Editing a nanobody against 4-oxalocrotonate tautomerase

The starting design is a nanobody that sits mainly against loops of a gammaproteobacterial 4-oxalocrotonate tautomerase, using all three CDRs and part of its framework. All structures and outcomes here are computed, with nothing measured experimentally.

Target: MPIMNIHLIAGAYPDAQIKELLHRCATHYGKVLNSPMERIRVFVDEYRPAMVFVDGKTGAEGAAAAPFFEYIVLEGRPRQEKDDLMTGFTDILEDVLKVTRARIRGACWTVPPEHWGIGGVMASVKRAKEVAARRKAAEQQE

Starting nanobody: QVQLVESGGGLVQVGGSLRLSCVVSGSIFSLGLMGWYRQAPGKRREMVADISSDGRTWYAGSVKGRFTISRDNAKKTSYLQMNNVKPEDTGVYYCRLFSGESYWGQGTQVTVSS

In silico complex, binder last:
């Protein structure tokens, strides 16, 4: 469930930058969620410049870099954790890729535990105690 | 402080060859994607060729098989070898570099005469 996708122009960034990006994003994810590293997956999706449209033109027409990322959290996580993830991922992309902050976009997707599969078993079943504890904590804060 | 300077443009006869060079100077964080674009009068700027930091290449269909992009990272230089040129290859050729942001050269004129 700590799953993140980062959408980048293919070959725009050397492998060393990509490696640093992956490590820093995974570390931030685990720290904010207090999640073990083995649950975390971070992917980079690469697109040829011709397959990207930004600011009124394609990359083949000269569009600037505009990284986009998406990350999943299970429903019931505190609002503050979702916000800290958004801010930190944006900070990391800006720092590692040296792209203007205003060009970076991110989306947080919440998924009910009943819709998240772990080895073919829903998290509402496989992690029932963890899910119940989080839902109880969320009700008490609201 | 980042400058891209193209050279090698000029007049060439149909079927001839030219080699364009682009030298990157100044402080850059990284040498990312390098590319060549062209603009004919009254037309949009278009990609001609791109080469990634790890050497993958992409070409516009109109130049594939005739043009070759290459790079020398030690010299911070990209090259466009233009073979078997056609009248429709006439235009201003710009080099491009991704180093976090995207940077452009000033352009060099290529004119193909029949």
């Amino acid at each position: 469930m700590p799953i993140m996708n980062i959408h980048l122009i293919a070959g725009a960034y050397p492998d060393a930058q990509i490696k640093e990006l992956l490590h820093r994003c995974a570390t931030h994810y685990g720290k904010v969620l207090n999640s073990p590293m083995e649950r975390i997956r971070v992917f980079v999706d690469e697109y040829r410049p011709a397959m990207v449209f930004v600011d009124g033109k394609t990359g083949a027409e000269g569009a600037a870099a505009a990284p986009f990322f998406e990350y999943i959290v299970l429903e019931g996580r505190p609002r503050q954790e979702k916000d800290d993830l958004m801010t930190g991922f944006t900070d990391i992309l800006e720092d590692v890729l040296k792209v203007t902050r205003a060009r970076i976009r991110g989306a947080c997707w919440t998924v009910p535990p009943e819709h998240w599969g772990i080895g073919g078993v829903m998290a509402s079943v496989k992690r029932a105690k963890e899910v119940a504890a989080r839902r109880k904590a969320a009700e008490q804060q609201e | 402080q980042v400058q891209l300077v193209e050279s090698g443009g000029g007049l060439v006869q149909v079927g001839g060859s030219l080699r364009l060079s682009c030298v990157v100077s100044g402080s850059i964080f990284s040498l990312g994607l390098m590319g060549w674009y062209r603009q004919a009068p009254g037309k949009r700027r278009e990609m001609v060729a791109d080469i990634s930091s790890d050497g993958r290449t992409w070409y516009a269909g109109s130049v594939k098989g005739r043009f070759t992009i290459s790079r020398d990272n030690a010299k911070k230089t990209s090259y466009l070898q233009m073979n078997n040129v056609k009248p429709e290859d006439t235009g201003v050729y710009y080099c491009r570099l991704f180093s976090g942001e995207s940077y452009w050269g000033q352009g060099t004129q290529v004119t193909v005469s029949s």

Numbering runs sequentially along each chain, without an antibody scheme. Binder L33, S52, S53 and F98 line the target's I9–P14 stretch, while binder Y37, M47, R96 and W104 meet its G59–A63 segment. Binder F29 and E101 reach the region around target K98 and T100. Each design is made from the template, meaning the best design so far.

What happens with S30→L, D50→N, R96→F and F98→W? The design scores far below the template and cannot be placed reliably on the target. Binder R96 had hydrogen-bonded to the backbone of target G59, G62 and A63, which a phenylalanine side chain cannot do. That loss may matter, though the other edits could contribute.

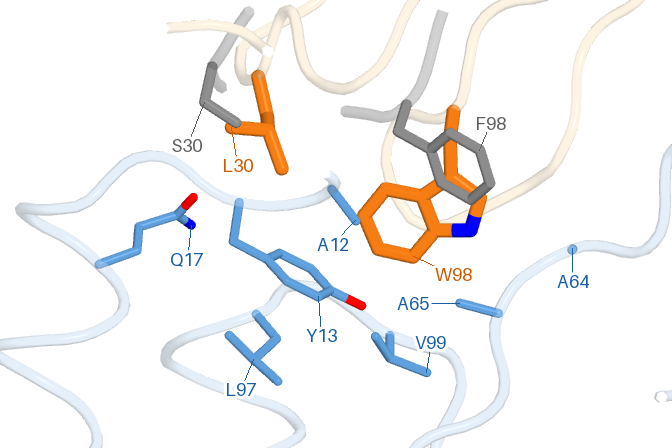
F98→W and S30→L near target A12, Y13, Q17 and A65, with old side chains gray, new ones orange and target residues blue. The close-ups each come from a single predicted structure, whose polar contacts are dashed; a bond that most other predictions lack is treated as absent in the text.

How do F29→Y, S53→W, T57→I and E101→N fare? They come out ahead in the prediction and form the new template. Where serine touched only target P14, W53 lies against G11, P14 and D15 and hydrogen-bonds to the backbone of G11 and Y13. Binder N101 gives up a salt bridge to target R103 but gains a backbone bond to K98, Y29 retains contact with K98, and I57 makes no lasting contact. The broad tryptophan ring plausibly helps, but this design does not isolate it.

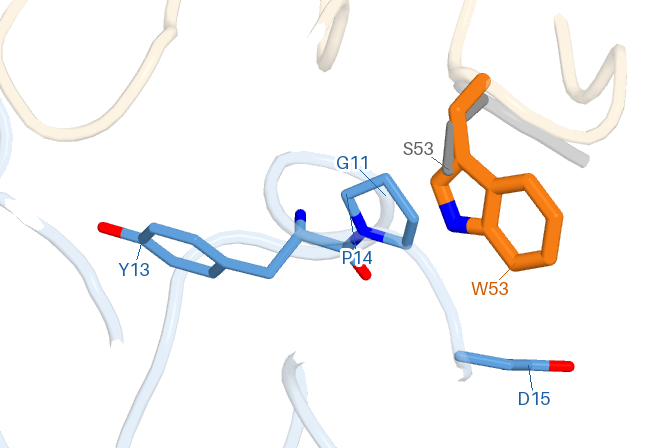
S53→W beside target G11, Y13, P14 and D15.

What about Y29→V, L31→D, R96→K and G100→R? This design underperforms badly in silico, with no dependable pose. Lysine keeps the charge of binder R96 but may not reproduce its bonds to the backbone of target G62 and A63. Arginine could also crowd the spot where binder G100 grazed target Y13 and L97.

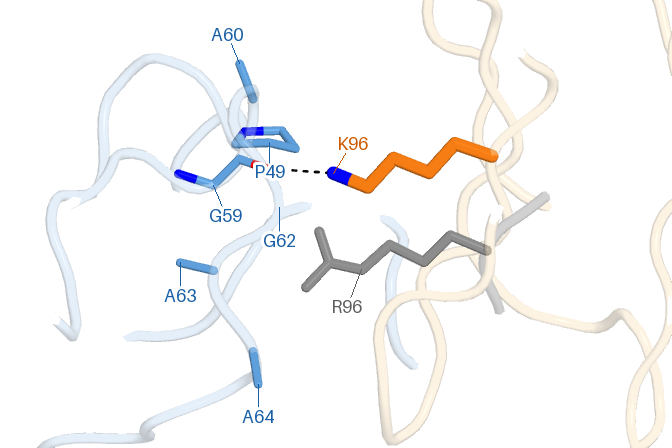
R96→K near target G59, G62 and A63.

Do Y29→D, S30→H and L33→F change the picture? They are predicted to diminish binding greatly, and the pose becomes uncertain. Binder L33 had rested against target A12 and P49, where a rigid ring may not fit. Binder S30's hydrogen bond to target Q17 is also at risk.

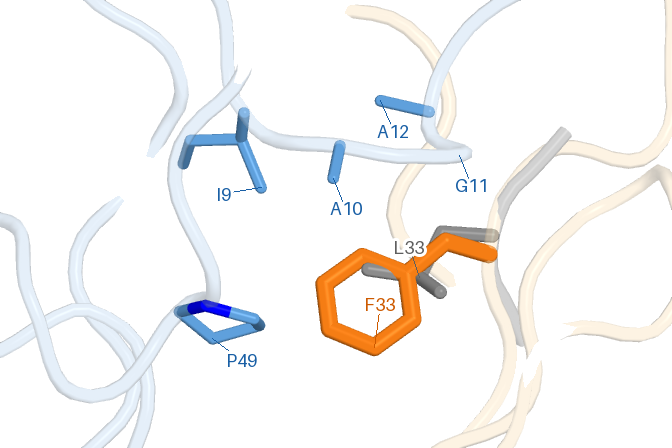
L33→F near target G11, A12 and P49.

What does R56→K do alone? It scores above the template and is carried forward. Arginine's salt bridge to target E46 disappears, and lysine finds no steady partner. Elsewhere, binder Y37 gains packing against target A60, and W53 against target Y13. Releasing the bridge may let the nanobody settle differently, though the local contacts do not explain the gain.

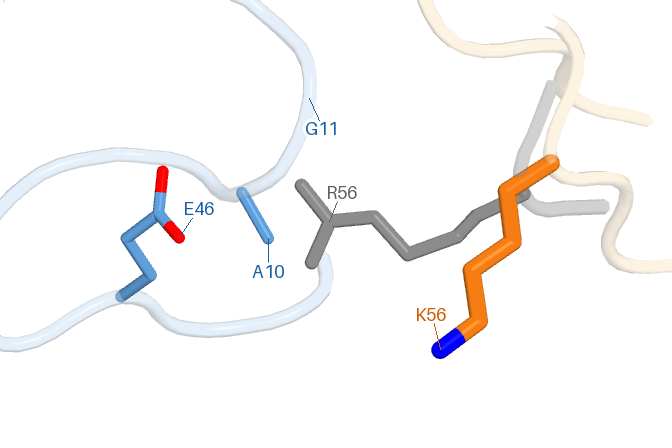
R56→K with target A10, G11 and E46.

Where do S30→D, L33→P, F98→Y and S99→A lead? The design comes out far behind in the prediction, without a trustworthy pose. Proline might distort the binder backbone beside target G11 and A12, and tyrosine adds a hydroxyl where binder F98 met nonpolar target A65.

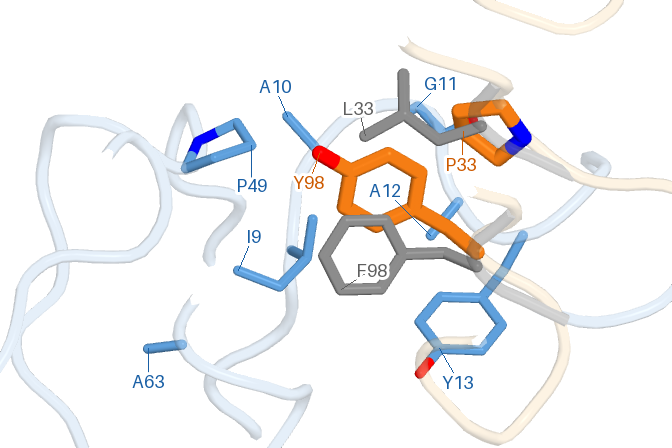
F98→Y and L33→P, overlaid on the template's pose, near target I9, A12 and P49.

And G32→K, L33→I, S99→T and N101→K? Together they score far below the template, and no clear placement emerges. Binder G32 had skimmed target G11 and A12, so lysine may lack room. The edits could also disturb the packing of binder L33 and the hydrogen bonds from N101 to target T100.

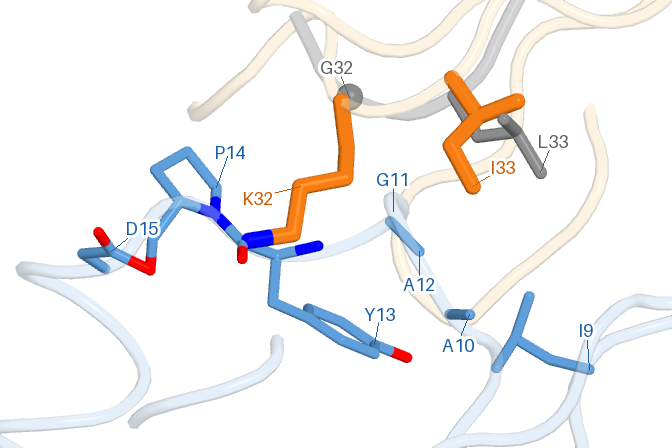
L33→I and G32→K, overlaid on the template's pose, along target I9–D15.

How does a design with S30→N, G32→F, L33→W and W53→F compare? It underperforms by a wide margin in silico, leaving its pose unresolved. All four binder positions had faced the target's G11–P14 loop. Added bulk at 32 and 33 may prevent a close approach, while the smaller ring at 53 may cover less of it.

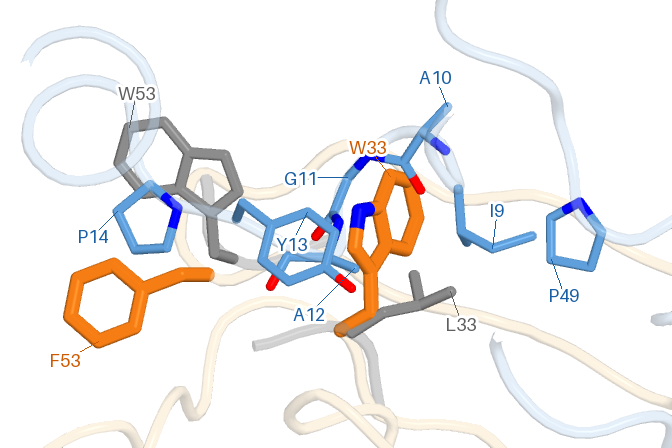
L33→W and W53→F, overlaid on the template's pose, near target G11, P14 and P49.

What follows from the single reversal W53→S? Predicted binding is sharply diminished. Tryptophan had spanned target G11, Y13, P14 and D15 and bonded to the loop's backbone, whereas serine only brushes P14. Binder L33 also loses packing, and new contacts from W58 and F98 do not compensate. This isolates W53 as important, probably because its ring covers so much of the loop.

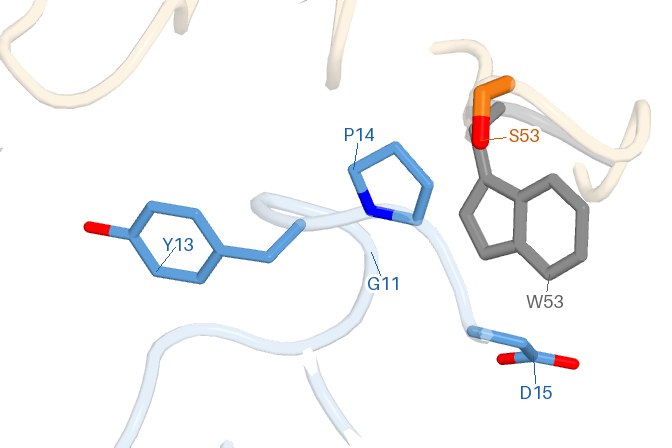
W53→S beside target G11, Y13, P14 and D15.

What comes of W53→T, R96→S and S102→V? The design scores far below the template and has no reliable pose. Threonine lacks the ring that covered target Y13 and P14, and serine is probably too short to reach the target backbone at G59, G62 and A63. Valine's effect near target A64 cannot be separated from these.

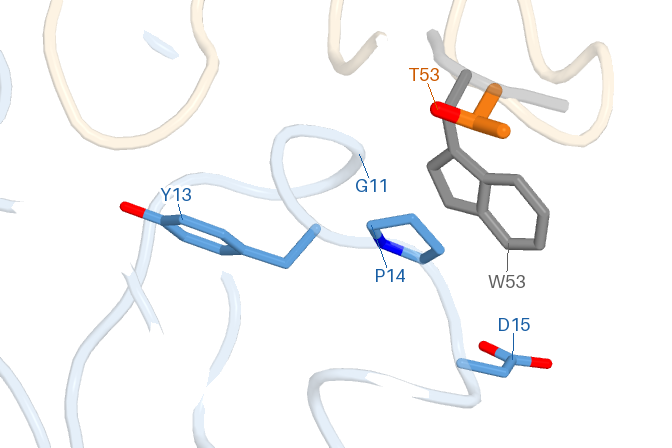
W53→T facing target G11, Y13, P14 and D15.

Does S52→N make a difference? It falls far behind in the prediction, with no convincing placement. Binder S52 had sat against target G11. Glycine lets a partner come right up to the backbone, so even asparagine may be too large here.

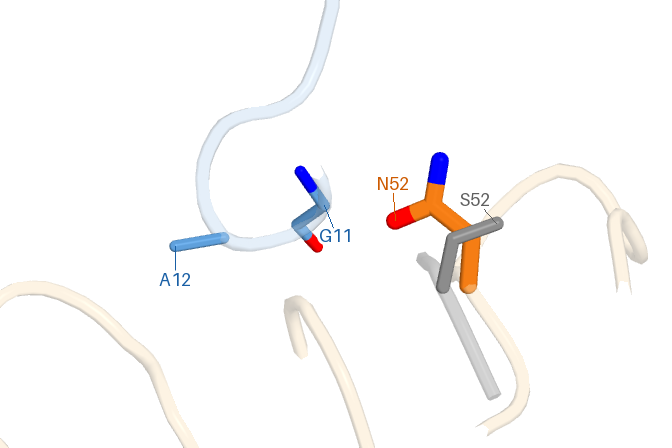
S52→N next to target G11 and A12.

How about Y29→F, W53→Y, K56→R and I57→T? This design underperforms the template in silico. Binder Y53 covers the same target residues as tryptophan, but hydrogen-bonds to D15 in place of the Y13 backbone. Binder F29 loses target Q17, and R56 regains the bridge to target E46. The setback is milder than with serine at 53, suggesting that another aromatic ring can partly substitute.

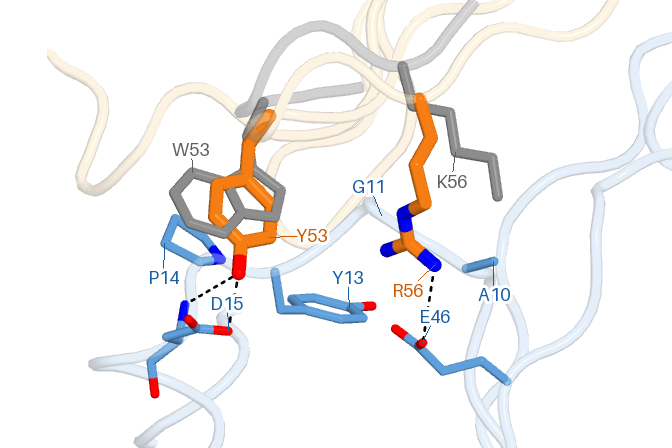
W53→Y and K56→R with target Y13, P14, D15 and E46.

What is the effect of I28→V, L31→M and S102→Q? They are predicted to boost binding, and this design becomes the template. Binder Q102 keeps serine's contact with target A64 and adds a hydrogen bond to the G62 backbone, while V28 and M31 have no steady partners. Binder F98 gains target I9 and A12, although binder S30, L33 and R96 lose contacts with target Q17, P49 and G59, respectively. Glutamine's longer reach is a plausible explanation, untested on its own.

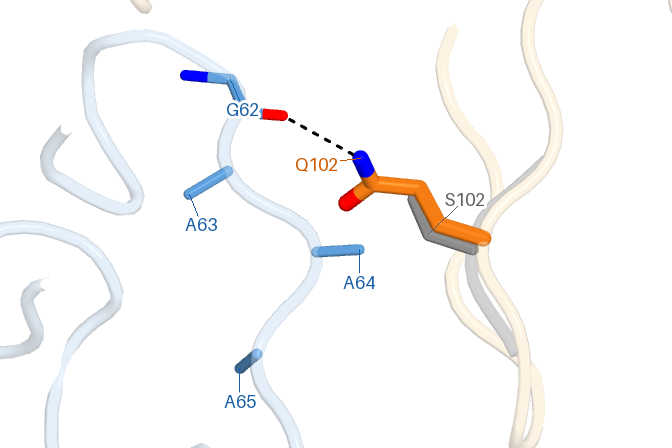
S102→Q alongside target G62–A65.

How do Y29→F, W53→V and N101→E turn out? They score far below the template. Binder F29 and E101 preserve their predecessors' contacts. V53 keeps the backbone bond to target G11 but packs only against P14, and F98 loses target A12. Reduced coverage of this loop is the likeliest cause, consistent with the serine result.

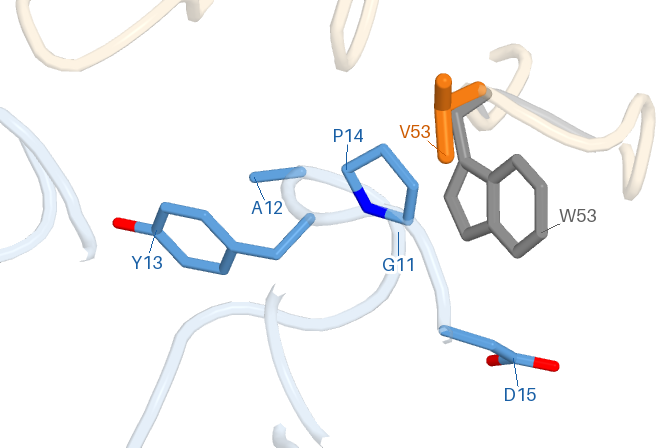
W53→V along target G11–D15.

What does L33→Q bring? It underperforms heavily in silico. Glutamine hydrogen-bonds to the backbone of target A10 but gives up leucine's packing against G11 and A12, and binder W53 stops packing against target Y13. A nonpolar fit seems to be worth more here than the added bond.

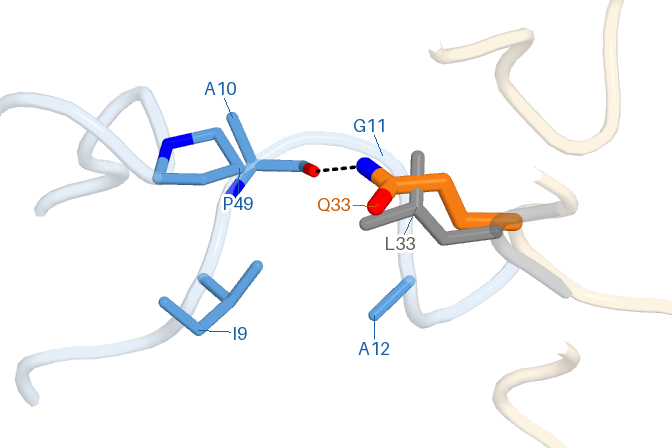
L33→Q near target A10, G11 and A12.

And Y29→E by itself? It comes out behind in the prediction. Glutamate still touches target K98 but forms no salt bridge and loses Q17, while binder F98 loses target A12. A ring spanning both Q17 and K98 appears more useful than a complementary charge.

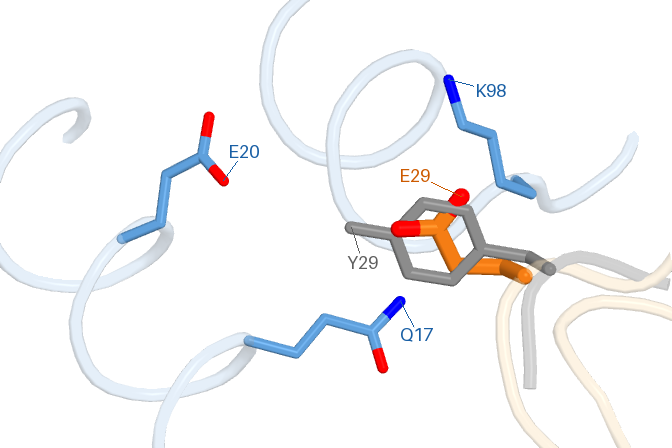
Y29→E with target Q17, E20 and K98.

The best design overall carries I28→V, F29→Y, L31→M, S53→W, R56→K, T57→I, E101→N and S102→Q. It scores far above the start, and its interface is predicted with moderate confidence.

Final nanobody: QVQLVESGGGLVQVGGSLRLSCVVSGSVYSMGLMGWYRQAPGKRREMVADISWDGKIWYAGSVKGRFTISRDNAKKTSYLQMNNVKPEDTGVYYCRLFSGNQYWGQGTQVTVSS

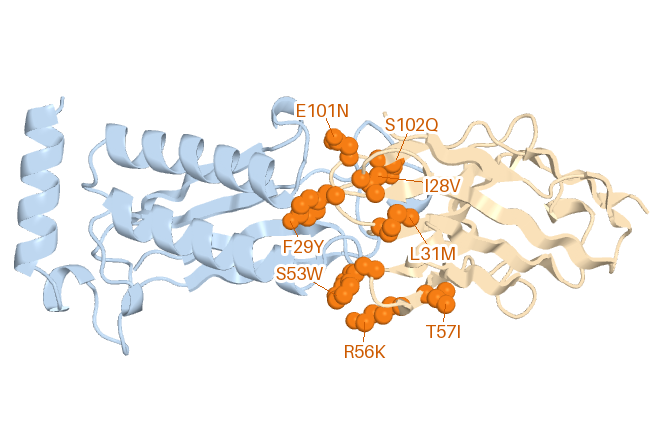
The final complex, with the target pale blue, the binder pale orange and side chains that differ from the start as orange spheres.

What does this target want from a binder? The predictions favor close coverage of its G11–D15 stretch, with tryptophan at binder position 53, a small serine at 52 and nonpolar leucine at 33, plus an aromatic ring at 29 across target Q17 and K98. Single edits support each choice. With less direct evidence, they favor binder F98 against target I9, A12 and A65, polar N101 and Q102 bonding to target T100 and G62, and framework Y37, R44, M47 and W104 along target G59–G62.

The predictions disfavor shrinking binder position 53, enlarging 52, making 33 polar or making 29 acidic. Replacing binder G32 or R96 also looks risky, though both are changed only alongside other edits. A salt bridge need not help, since lysine at binder position 56 is favored over the arginine that reaches target E46.